# Redesigning a nanobody against a bacterial zinc-binding protein

Target, a bacterial zinc-binding protein (possibly one domain of it): MSVQCACSAAPKLVFSCSGAADVGEIADQAVRLVSREGRGKMFCLAGIGGRVSGIMRSTEAASGIVAVDGCPLNCARKSLEEAGFTEFKHVQLAALGLNKGQSAVTQESIRLVADSVNAMLDAV

Starting nanobody, numbered sequentially along its chain: QVQLVESGGGLVQAGGSLTLSCVASGRTSSLLIMGWFRQAPGKEREFVAAIYSYSGRTNYADSVKGRFTISRDDAKNTVYLQMNSLKPEETAVYYCAAAKRFSREFPVEKVDYWGQGTQVTVSS

This is the structural model for those sequences.
Amino acid sequence: MSVQCACSAAPKLVFSCSGAADVGEIADQAVRLVSREGRGKMFCLAGIGGRVSGIMRSTEAASGIVAVDGCPLNCARKSLEEAGFTEFKHVQLAALGLNKGQSAVTQESIRLVADSVNAMLDAV
Amino acid sequence: QVQLVESGGGLVQAGGSLTLSCVASGRTSSLLIMGWFRQAPGKEREFVAAIYSYSGRTNYADSVKGRFTISRDDAKNTVYLQMNSLKPEETAVYYCAAAKRFSREFPVEKVDYWGQGTQVTVSS
């Protein structure tokens, strides 16, 4: 197989919830870190909610999708599902031991979530 | 709800061409995929072609690649299937299909709406 002939593949996209609580901040900062590191591209969840055509187009073309939710309301997951996207990996911060109101926003907690997101990106 | 109405079927000589049309009405803004399936006598319904609403990406069954072209006219909510170099084994009822949920391959299980079908008969 000649992988060198395939120019840029469509990026893998990561959507973070926009929650204001500690776990929402951790989720947002982790996804920004992942995007800066280049393993996936942070994309606009609000554009999914609004059915913004460019965001929807890029999401249809994505090679994989990860949704990241800080709290149990699962706004990122639900927004994607409502827009018709059901095939994605999901990181829920509670599953990593980070619970709303009990999770300090630190470089350590952000790194923990970013590592989980990166592992999910490898699986998509 | 969404209604799909096919037209353009008929009798054609082997090697000939035929264009099918599918007009969608109702809540068509919810559709992420439109496409075509076909069912020959005594066989199961099989995928032919799909087109994606936002990206415009197209997919084809291997048996029709290079001979069939799917296209879309957004202003008319119409999807077309141009069938060239038709073979007798392509005799079947052709069904327009649509889905509200994204899937990369458009399997029959993901179809939310079906048309009534249009007969295509390819004579030798």
């Amino acid at each position: 197989m000649s992988v060198q002939c395939a120019c840029s593949a469509a990026p893998k996209l990561v959507f973070s919830c926009s929650g204001a609580a500690d776990v929402g901040e951790i989720a947002d900062q982790a996804v920004r870190l992942v995007s800066r590191e280049g393993r996936g591209k942070m994309f606009c969840l609000a554009g999914i909610g609004g059915r913004v055509s460019g965001i929807m187009r890029s999401t249809e073309a994505a090679s994989g999708i990860v949704a990241v939710d800080g709290c149990p309301l699962n706004c990122a997951r639900k927004s994607l599902e409502e827009a018709g996207f059901t095939e994605f990996k999901h990181v829920q911060l509670a599953a990593l031991g980070l619970n709303k109101g009990q999770s300090a926003v630190t470089q350590e907690s952000i790194r923990l979530v970013a590592d989980s997101v990166n592992a999910m990106l490898d699986a998509v | 709800q969404v209604q799909l109405v096919e037209s353009g079927g008929g009798l054609v000589q082997a090697g000939g061409s035929l264009t099918l049309s599918c007009v969608a009405s109702g809540r068509t803004s919810s559709l992420l995929i439109m496409g075509w399936f076909r069912q020959a006598p005594g066989k199961e319904r099989e995928f032919v072609a799909a087109i994606y609403s936002y990206s415009g990406r197209t997919n084809y069954a291997d048996s029709v690649k290079g001979r069939f072209t799917i296209s879309r006219d957004d202003a008319k909510n119409t999807v077309y299937l141009q069938m060239n170099s038709l073979k007798p084994e392509e005799t079947a009822v052709y069904y327009c299909a649509a889905a509200k949920r994204f899937s990369r391959e458009f399997p029959v299980e993901k179809v939310d709406y079906w048309g009534q079908g249009t007969q295509v008969t390819v004579s030798s």

All structures and binding changes described here were computed, and none was confirmed by experiment.

## 1. L32->R and R101->L

Against the starting design, L32->R in CDR1 and R101->L in CDR3 were predicted to leave the nanobody a poorer binder. Both original residues rested against the target's G84. The variant could not be placed reliably on the target, so its contacts offered no explanation, and the pair was dropped.

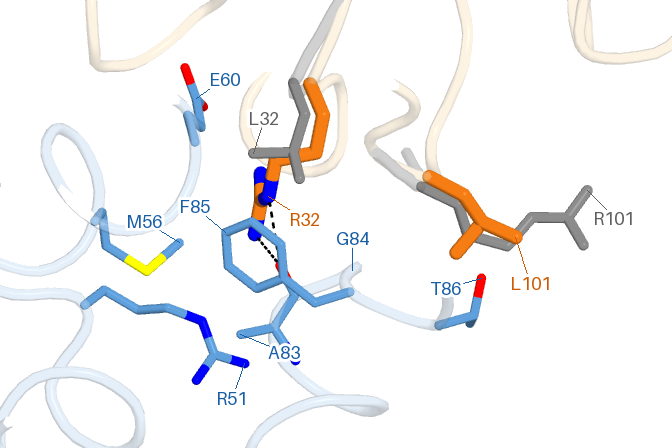
L32->R and R101->L are shown near target A83, G84 and F85, with old side chains in gray, new ones in orange and target residues in blue. Each close-up shows one of several predicted models, with close polar atoms joined by dashes; the discussion ignores those that don't recur across predictions.

## 2. S55->Q and F102->S

Given S55->Q in CDR2 and F102->S in CDR3, the variant was expected to fall far short of the starting design in binding. The binder's S55 had hydrogen-bonded to target E60, while its F102 lay against target E60 and F85 and shared a backbone hydrogen bond with G84. No dependable bound structure emerged. Either a longer polar side chain or the loss of the ring could have been responsible, and neither mutation was kept.

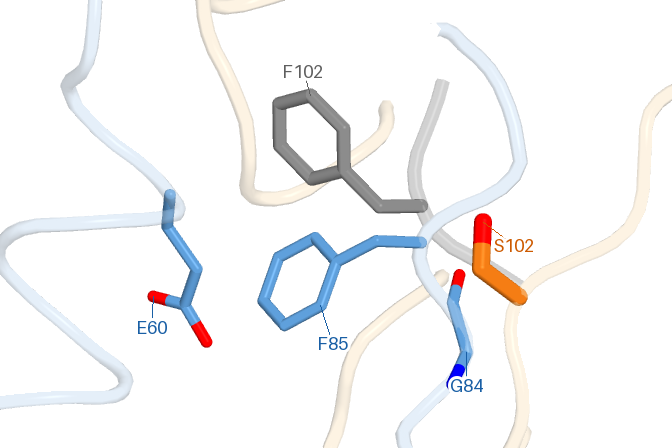
F102->S is shown beside target E60, G84 and F85.

## 3. Y52->S and Y54->L

With Y52->S and Y54->L, both in CDR2, predicted binding was about on par with that of the starting design. The binder's Y54 had covered S53, M56, R57 and E60 on a target helix and made a backbone hydrogen bond to E60. Leucine retained only the packing against M56 and E60. Meanwhile, the binder's S52 formed a hydrogen bond to E60, which Y52 had only grazed. That gain may have offset the losses, but the starting design stayed in place.

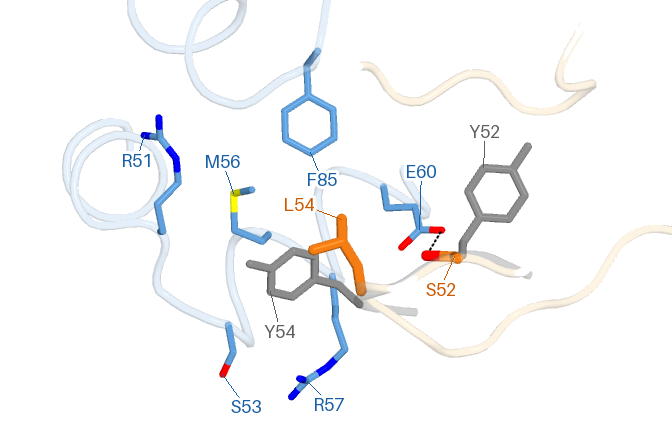
Y54->L and Y52->S are shown with target S53, M56, R57 and E60.

## 4. L32->V and R104->Y

The variant carrying L32->V and R104->Y lost much of its predicted affinity. The binder's L32 had touched target G84, and R104 in CDR3 had hydrogen-bonded to the backbone of target A62. Valine is shorter than leucine, and tyrosine lacks arginine's flexible reach, but with no trustworthy model of the complex these remained only possible causes. Both mutations were discarded.

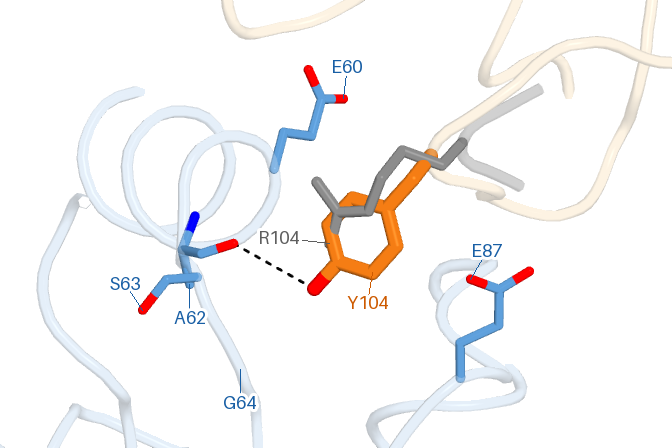
R104->Y is shown near target A62, S63 and E87.

## 5. S53->A and Y54->W

Applied to the binder's CDR2, S53->A and Y54->W were predicted to benefit binding. Binder position 53 only brushed target E60, whether serine or alanine. Tryptophan at 54 preserved the tyrosine's contacts with target S53, M56, R57 and E60, including the backbone hydrogen bond, and also reached R51. Its larger ring system plausibly covered the helix better, although this variant could not separate the two mutations. Both were carried forward in what became the best design so far.

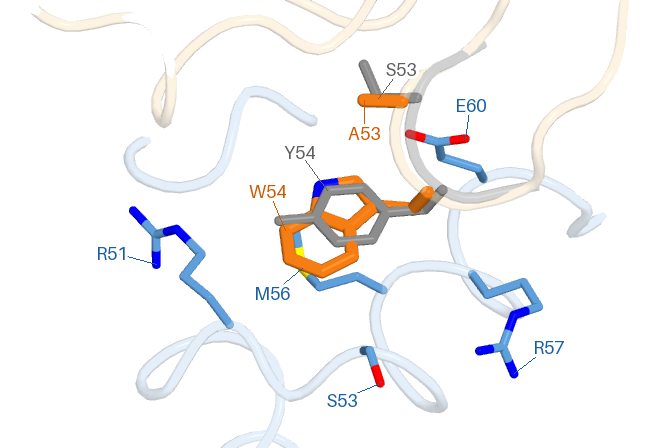
The binder's Y54->W and S53->A are shown against target R51, M56, R57 and E60.

## 6. W54->Q

The W54->Q variant was modelled as binding far less tightly than the best design so far. Tryptophan had spread across target R51, S53, M56, R57 and E60, whereas the glutamine variant found no convincing position on the target. A flexible amide probably could not replace a broad ring lying on methionine and the carbon stretches of charged side chains. W54 was retained.

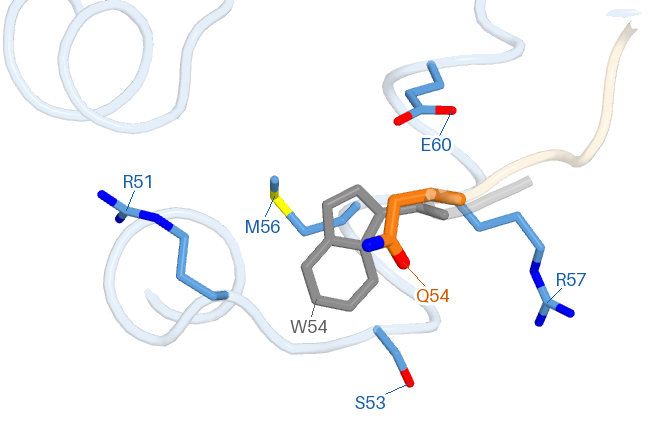
W54->Q is shown with target R51, S53, M56, R57 and E60.

## 7. A53->T and S55->R

Compared with the best design so far, A53->T and S55->R were predicted to make a much poorer binder. The binder's A53 had lain at the edge of target E60, and S55 had hydrogen-bonded to it. Arginine might seem a natural partner for glutamate, but it is bulky and would also bring positive charge near target R57. The variant's placement was too uncertain to test that idea, and the pair was set aside.

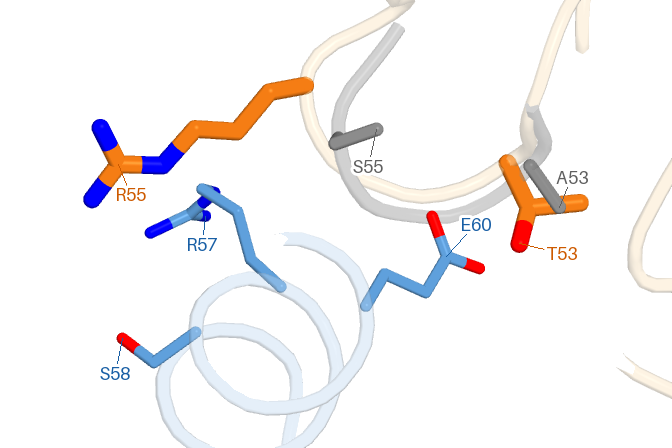
S55->R and A53->T are shown near target R57, S58 and E60, with the variant laid onto the earlier design's pose.

## 8. W54->N and F102->L

With W54->N and F102->L, the variant was expected to trail the best design so far by a wide margin. The binder's W54 had covered the target helix around M56 and R57, and its F102 had spanned target E60 and F85. With both rings gone, no reliable binding arrangement was found. The earlier glutamine result suggested that a small polar residue at 54 accounted for some of the loss. Neither mutation went forward.

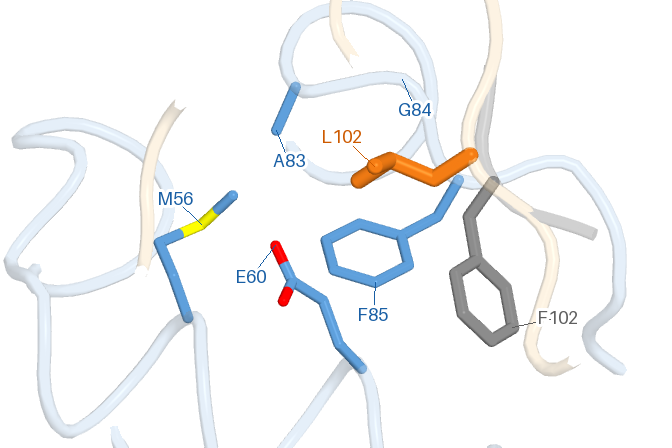
F102->L is shown among target M56, E60, G84 and F85.

## 9. F102->L

For F102->L alone, computed binding was weaker than that of the best design so far. Leucine still packed against target E60 and F85 and kept the backbone hydrogen bond with G84, so the contacts did not explain the decline. A flat aromatic ring may simply fit beside F85 better than a branched side chain does. Phenylalanine stayed.

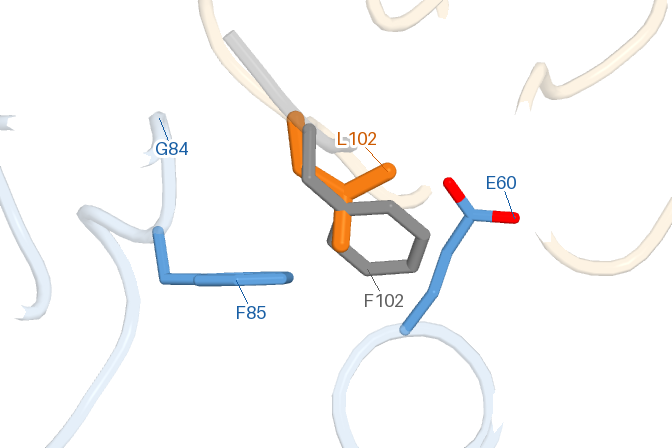
F102->L is shown next to target E60, G84 and F85.

## 10. S55->T

The S55->T variant gained predicted affinity over the best design so far. Threonine preserved serine's backbone and side-chain hydrogen bonds to target E60 and added packing against R57, E60 and A61. Elsewhere, binder L32 now met target F85, binder Y52 met target E60, and binder R101 met target T86. Threonine keeps the hydroxyl while adding a methyl group, which probably improved the fit against the helix. This variant became the best design so far.

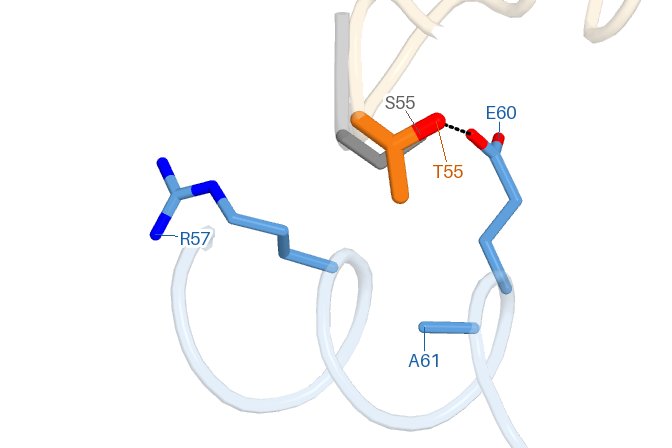
S55->T is shown with target R57, E60 and A61.

## 11. R101->Y

Introduced into CDR3, R101->Y was predicted to be roughly neutral for binding. Arginine had rested on target T86, and tyrosine touched both G84 and T86 in the same loop. The added contact brought no evident advantage, so the best design so far kept its arginine.

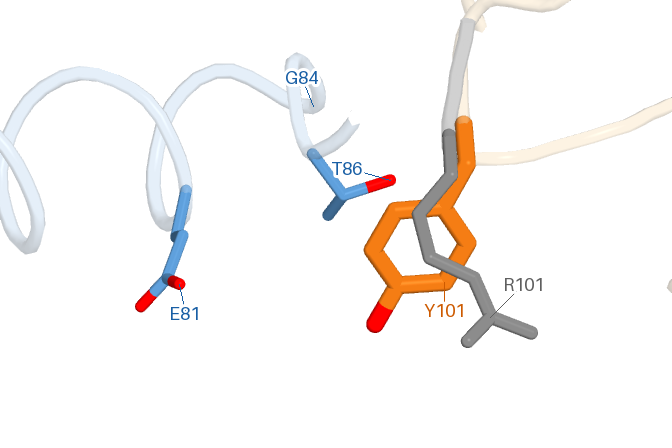
R101->Y is shown near target E81, G84 and T86.

## 12. T55->A

In the modelled complex, the T55->A variant bound less tightly than the best design so far. Alanine kept the backbone hydrogen bond to target E60 but lost the side-chain bond and the packing against R57, E60 and A61. The binder's Y52 also stopped packing against E60. This supported the idea that threonine's hydroxyl and bulk were useful here, and T55 was retained.

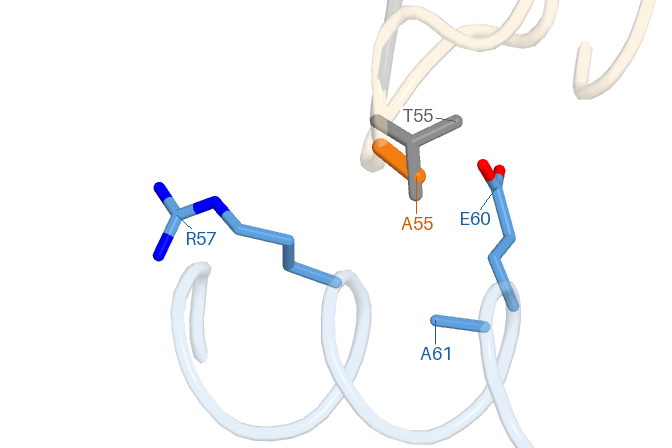
T55->A is shown beside target R57, E60 and A61.

## 13. L32->M and R101->Y

Against the best design so far, L32->M and R101->Y were predicted to yield a better binder. Methionine lay against target G84 and F85 just as leucine had, and tyrosine again added G84 to the contact with T86. Because R101->Y alone had been neutral, the gain appeared to require methionine, by itself or together with tyrosine. Its flexible, unbranched chain may have settled more comfortably against the loop, though its contact partners were unchanged. Both mutations were carried forward.

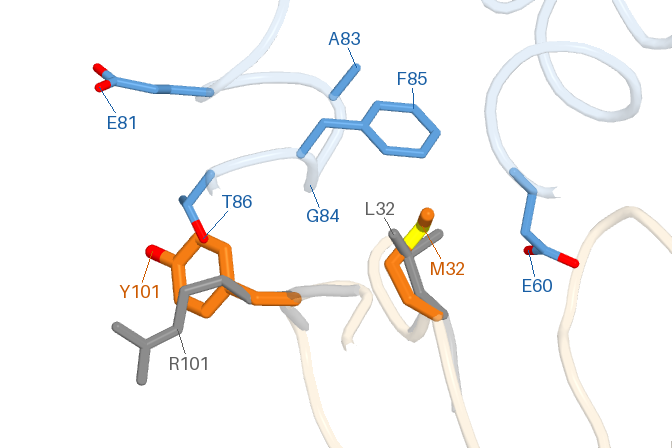
L32->M and R101->Y are shown with target G84, F85 and T86.

## 14. W54->Y and T55->S

Given W54->Y and T55->S, which restored the starting residues, binding was expected to fall well below that of the best design so far. Tyrosine touched the same target residues that tryptophan did in this background: S53, M56, R57 and E60. Serine kept the hydrogen bonds to E60 but lost threonine's packing. Binder Y52 also lost its packing against E60, while binder M32 gained contact with target M56. Shrinking two neighboring side chains probably loosened the fit along the helix, and the variant was dropped.

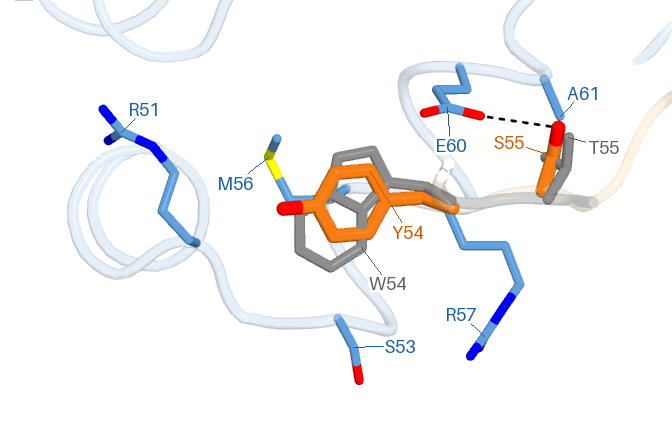
W54->Y and T55->S are shown against target S53, M56, R57, E60 and A61.

## 15. T55->S and K100->R

With T55->S and K100->R, predicted binding was weaker than that of the best design so far. Position 100 in CDR3 only skimmed target G84 with either side chain. Serine maintained the hydrogen bonds and packing with target E60 but no longer reached R57. Binder W54 also lost target R57, and binder Y52 lost its packing against E60. These changes pointed toward position 55, although an effect of K100->R could not be excluded. Neither mutation was adopted.

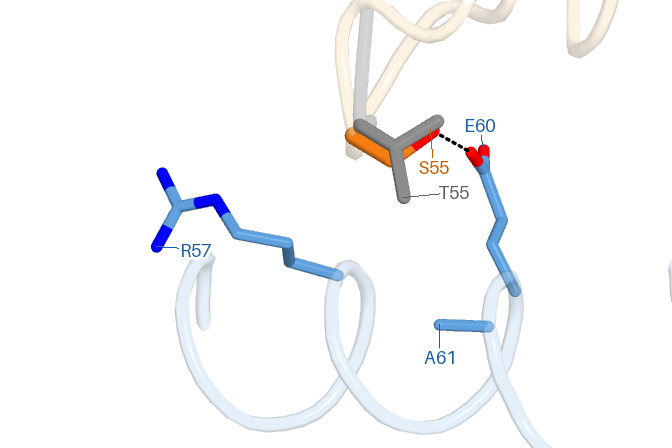
T55->S is shown near target R57, E60 and A61.

## 16. W54->F

The W54->F variant lost predicted affinity relative to the best design so far. Phenylalanine still covered target M56, R57 and E60, and added a backbone hydrogen bond to R57 alongside that to E60. However, it no longer touched target S53, and binder T55 lost contact with R57. Tryptophan's greater reach therefore seemed to matter beyond aromatic character alone, and W54 stayed.

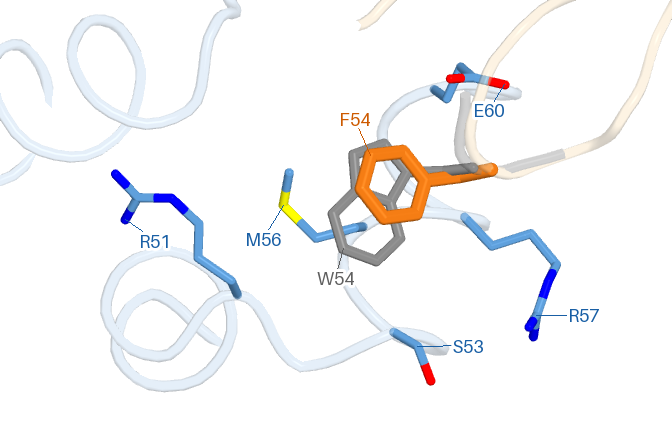
W54->F is shown with target S53, M56, R57 and E60.

## 17. F102->L

Applied to the design now carrying M32, T55 and Y101, F102->L was predicted to be detrimental to binding. Leucine again preserved the packing against target E60 and F85 and the backbone bond with G84, although binder Y52 lost its packing against E60. Seeing a decline in two backgrounds strengthened the inference that the ring's shape suited this site. F102 was kept.

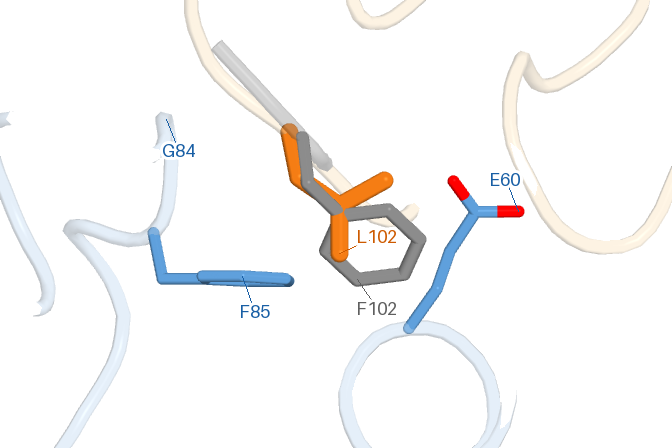
F102->L is shown alongside target E60, G84 and F85.

## 18. G56->D and R104->Y

The variant with G56->D and R104->Y was computed to bind much less tightly than the best design so far. G56 in CDR2 had grazed target E60, whereas aspartate made no stable contact. Tyrosine at 104 gave up the hydrogen bond to the backbone of target A62 and only brushed E87. That lost bond, or repulsion between aspartate and E60, could have contributed, but neither mutation was tested alone. Both were rejected.

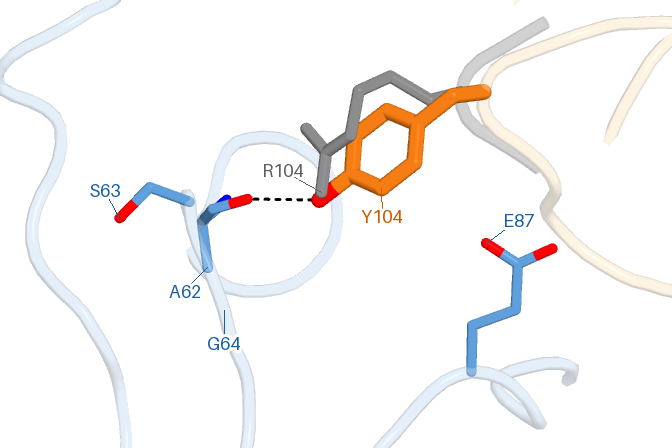
R104->Y is shown beside target A62, S63, G64 and E87.

## The final design and what the target wants

The best design overall was variant 13, which carried L32->M, S53->A, Y54->W, S55->T and R101->Y. It was predicted to bind far better than the starting nanobody, and its interface was modelled with confidence.

Final sequence: QVQLVESGGGLVQAGGSLTLSCVASGRTSSLMIMGWFRQAPGKEREFVAAIYAWTGRTNYADSVKGRFTISRDDAKNTVYLQMNSLKPEETAVYYCAAAKYFSREFPVEKVDYWGQGTQVTVSS

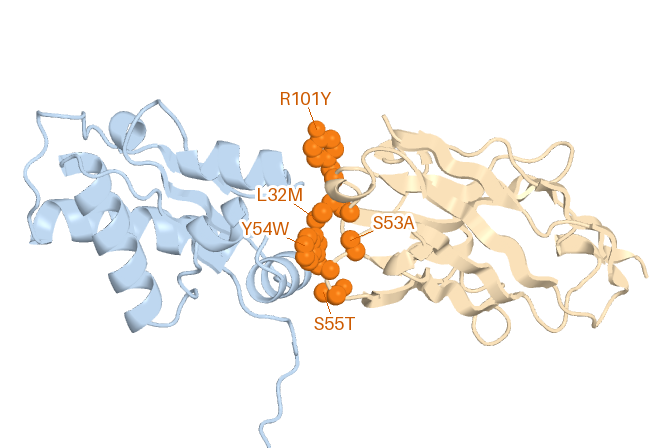
The whole final complex is shown with the target in pale blue, the binder in pale orange and the side chains that differ from the start as orange spheres.

The predictions favored a close fit of CDR2 against the target helix around E60. Binder position 54 did best with tryptophan's broad ring across target S53, M56, R57 and E60. Position 55 did best with threonine, which combined hydrogen bonding to E60 with compact packing, while binder Y52 leaned on the same glutamate.

At the target's G84 to E87 loop, the predictions favored an aromatic phenylalanine at binder position 102 and a flexible, hydrophobic methionine at 32, accompanied by a tyrosine at 101 that was neutral alone. Positively charged side chains completed the interface: binder R104 hydrogen-bonded to the backbone of target A62, and binder K110, which was never varied, formed a salt bridge with target E87.

The predictions argued against smaller side chains at 54, especially polar ones, against trimming threonine at 55, and against leucine at 102. Long side chains at 55 and tyrosine at 104 also appeared only in variants with much weaker predicted binding, though always alongside another mutation, so those warnings were less certain.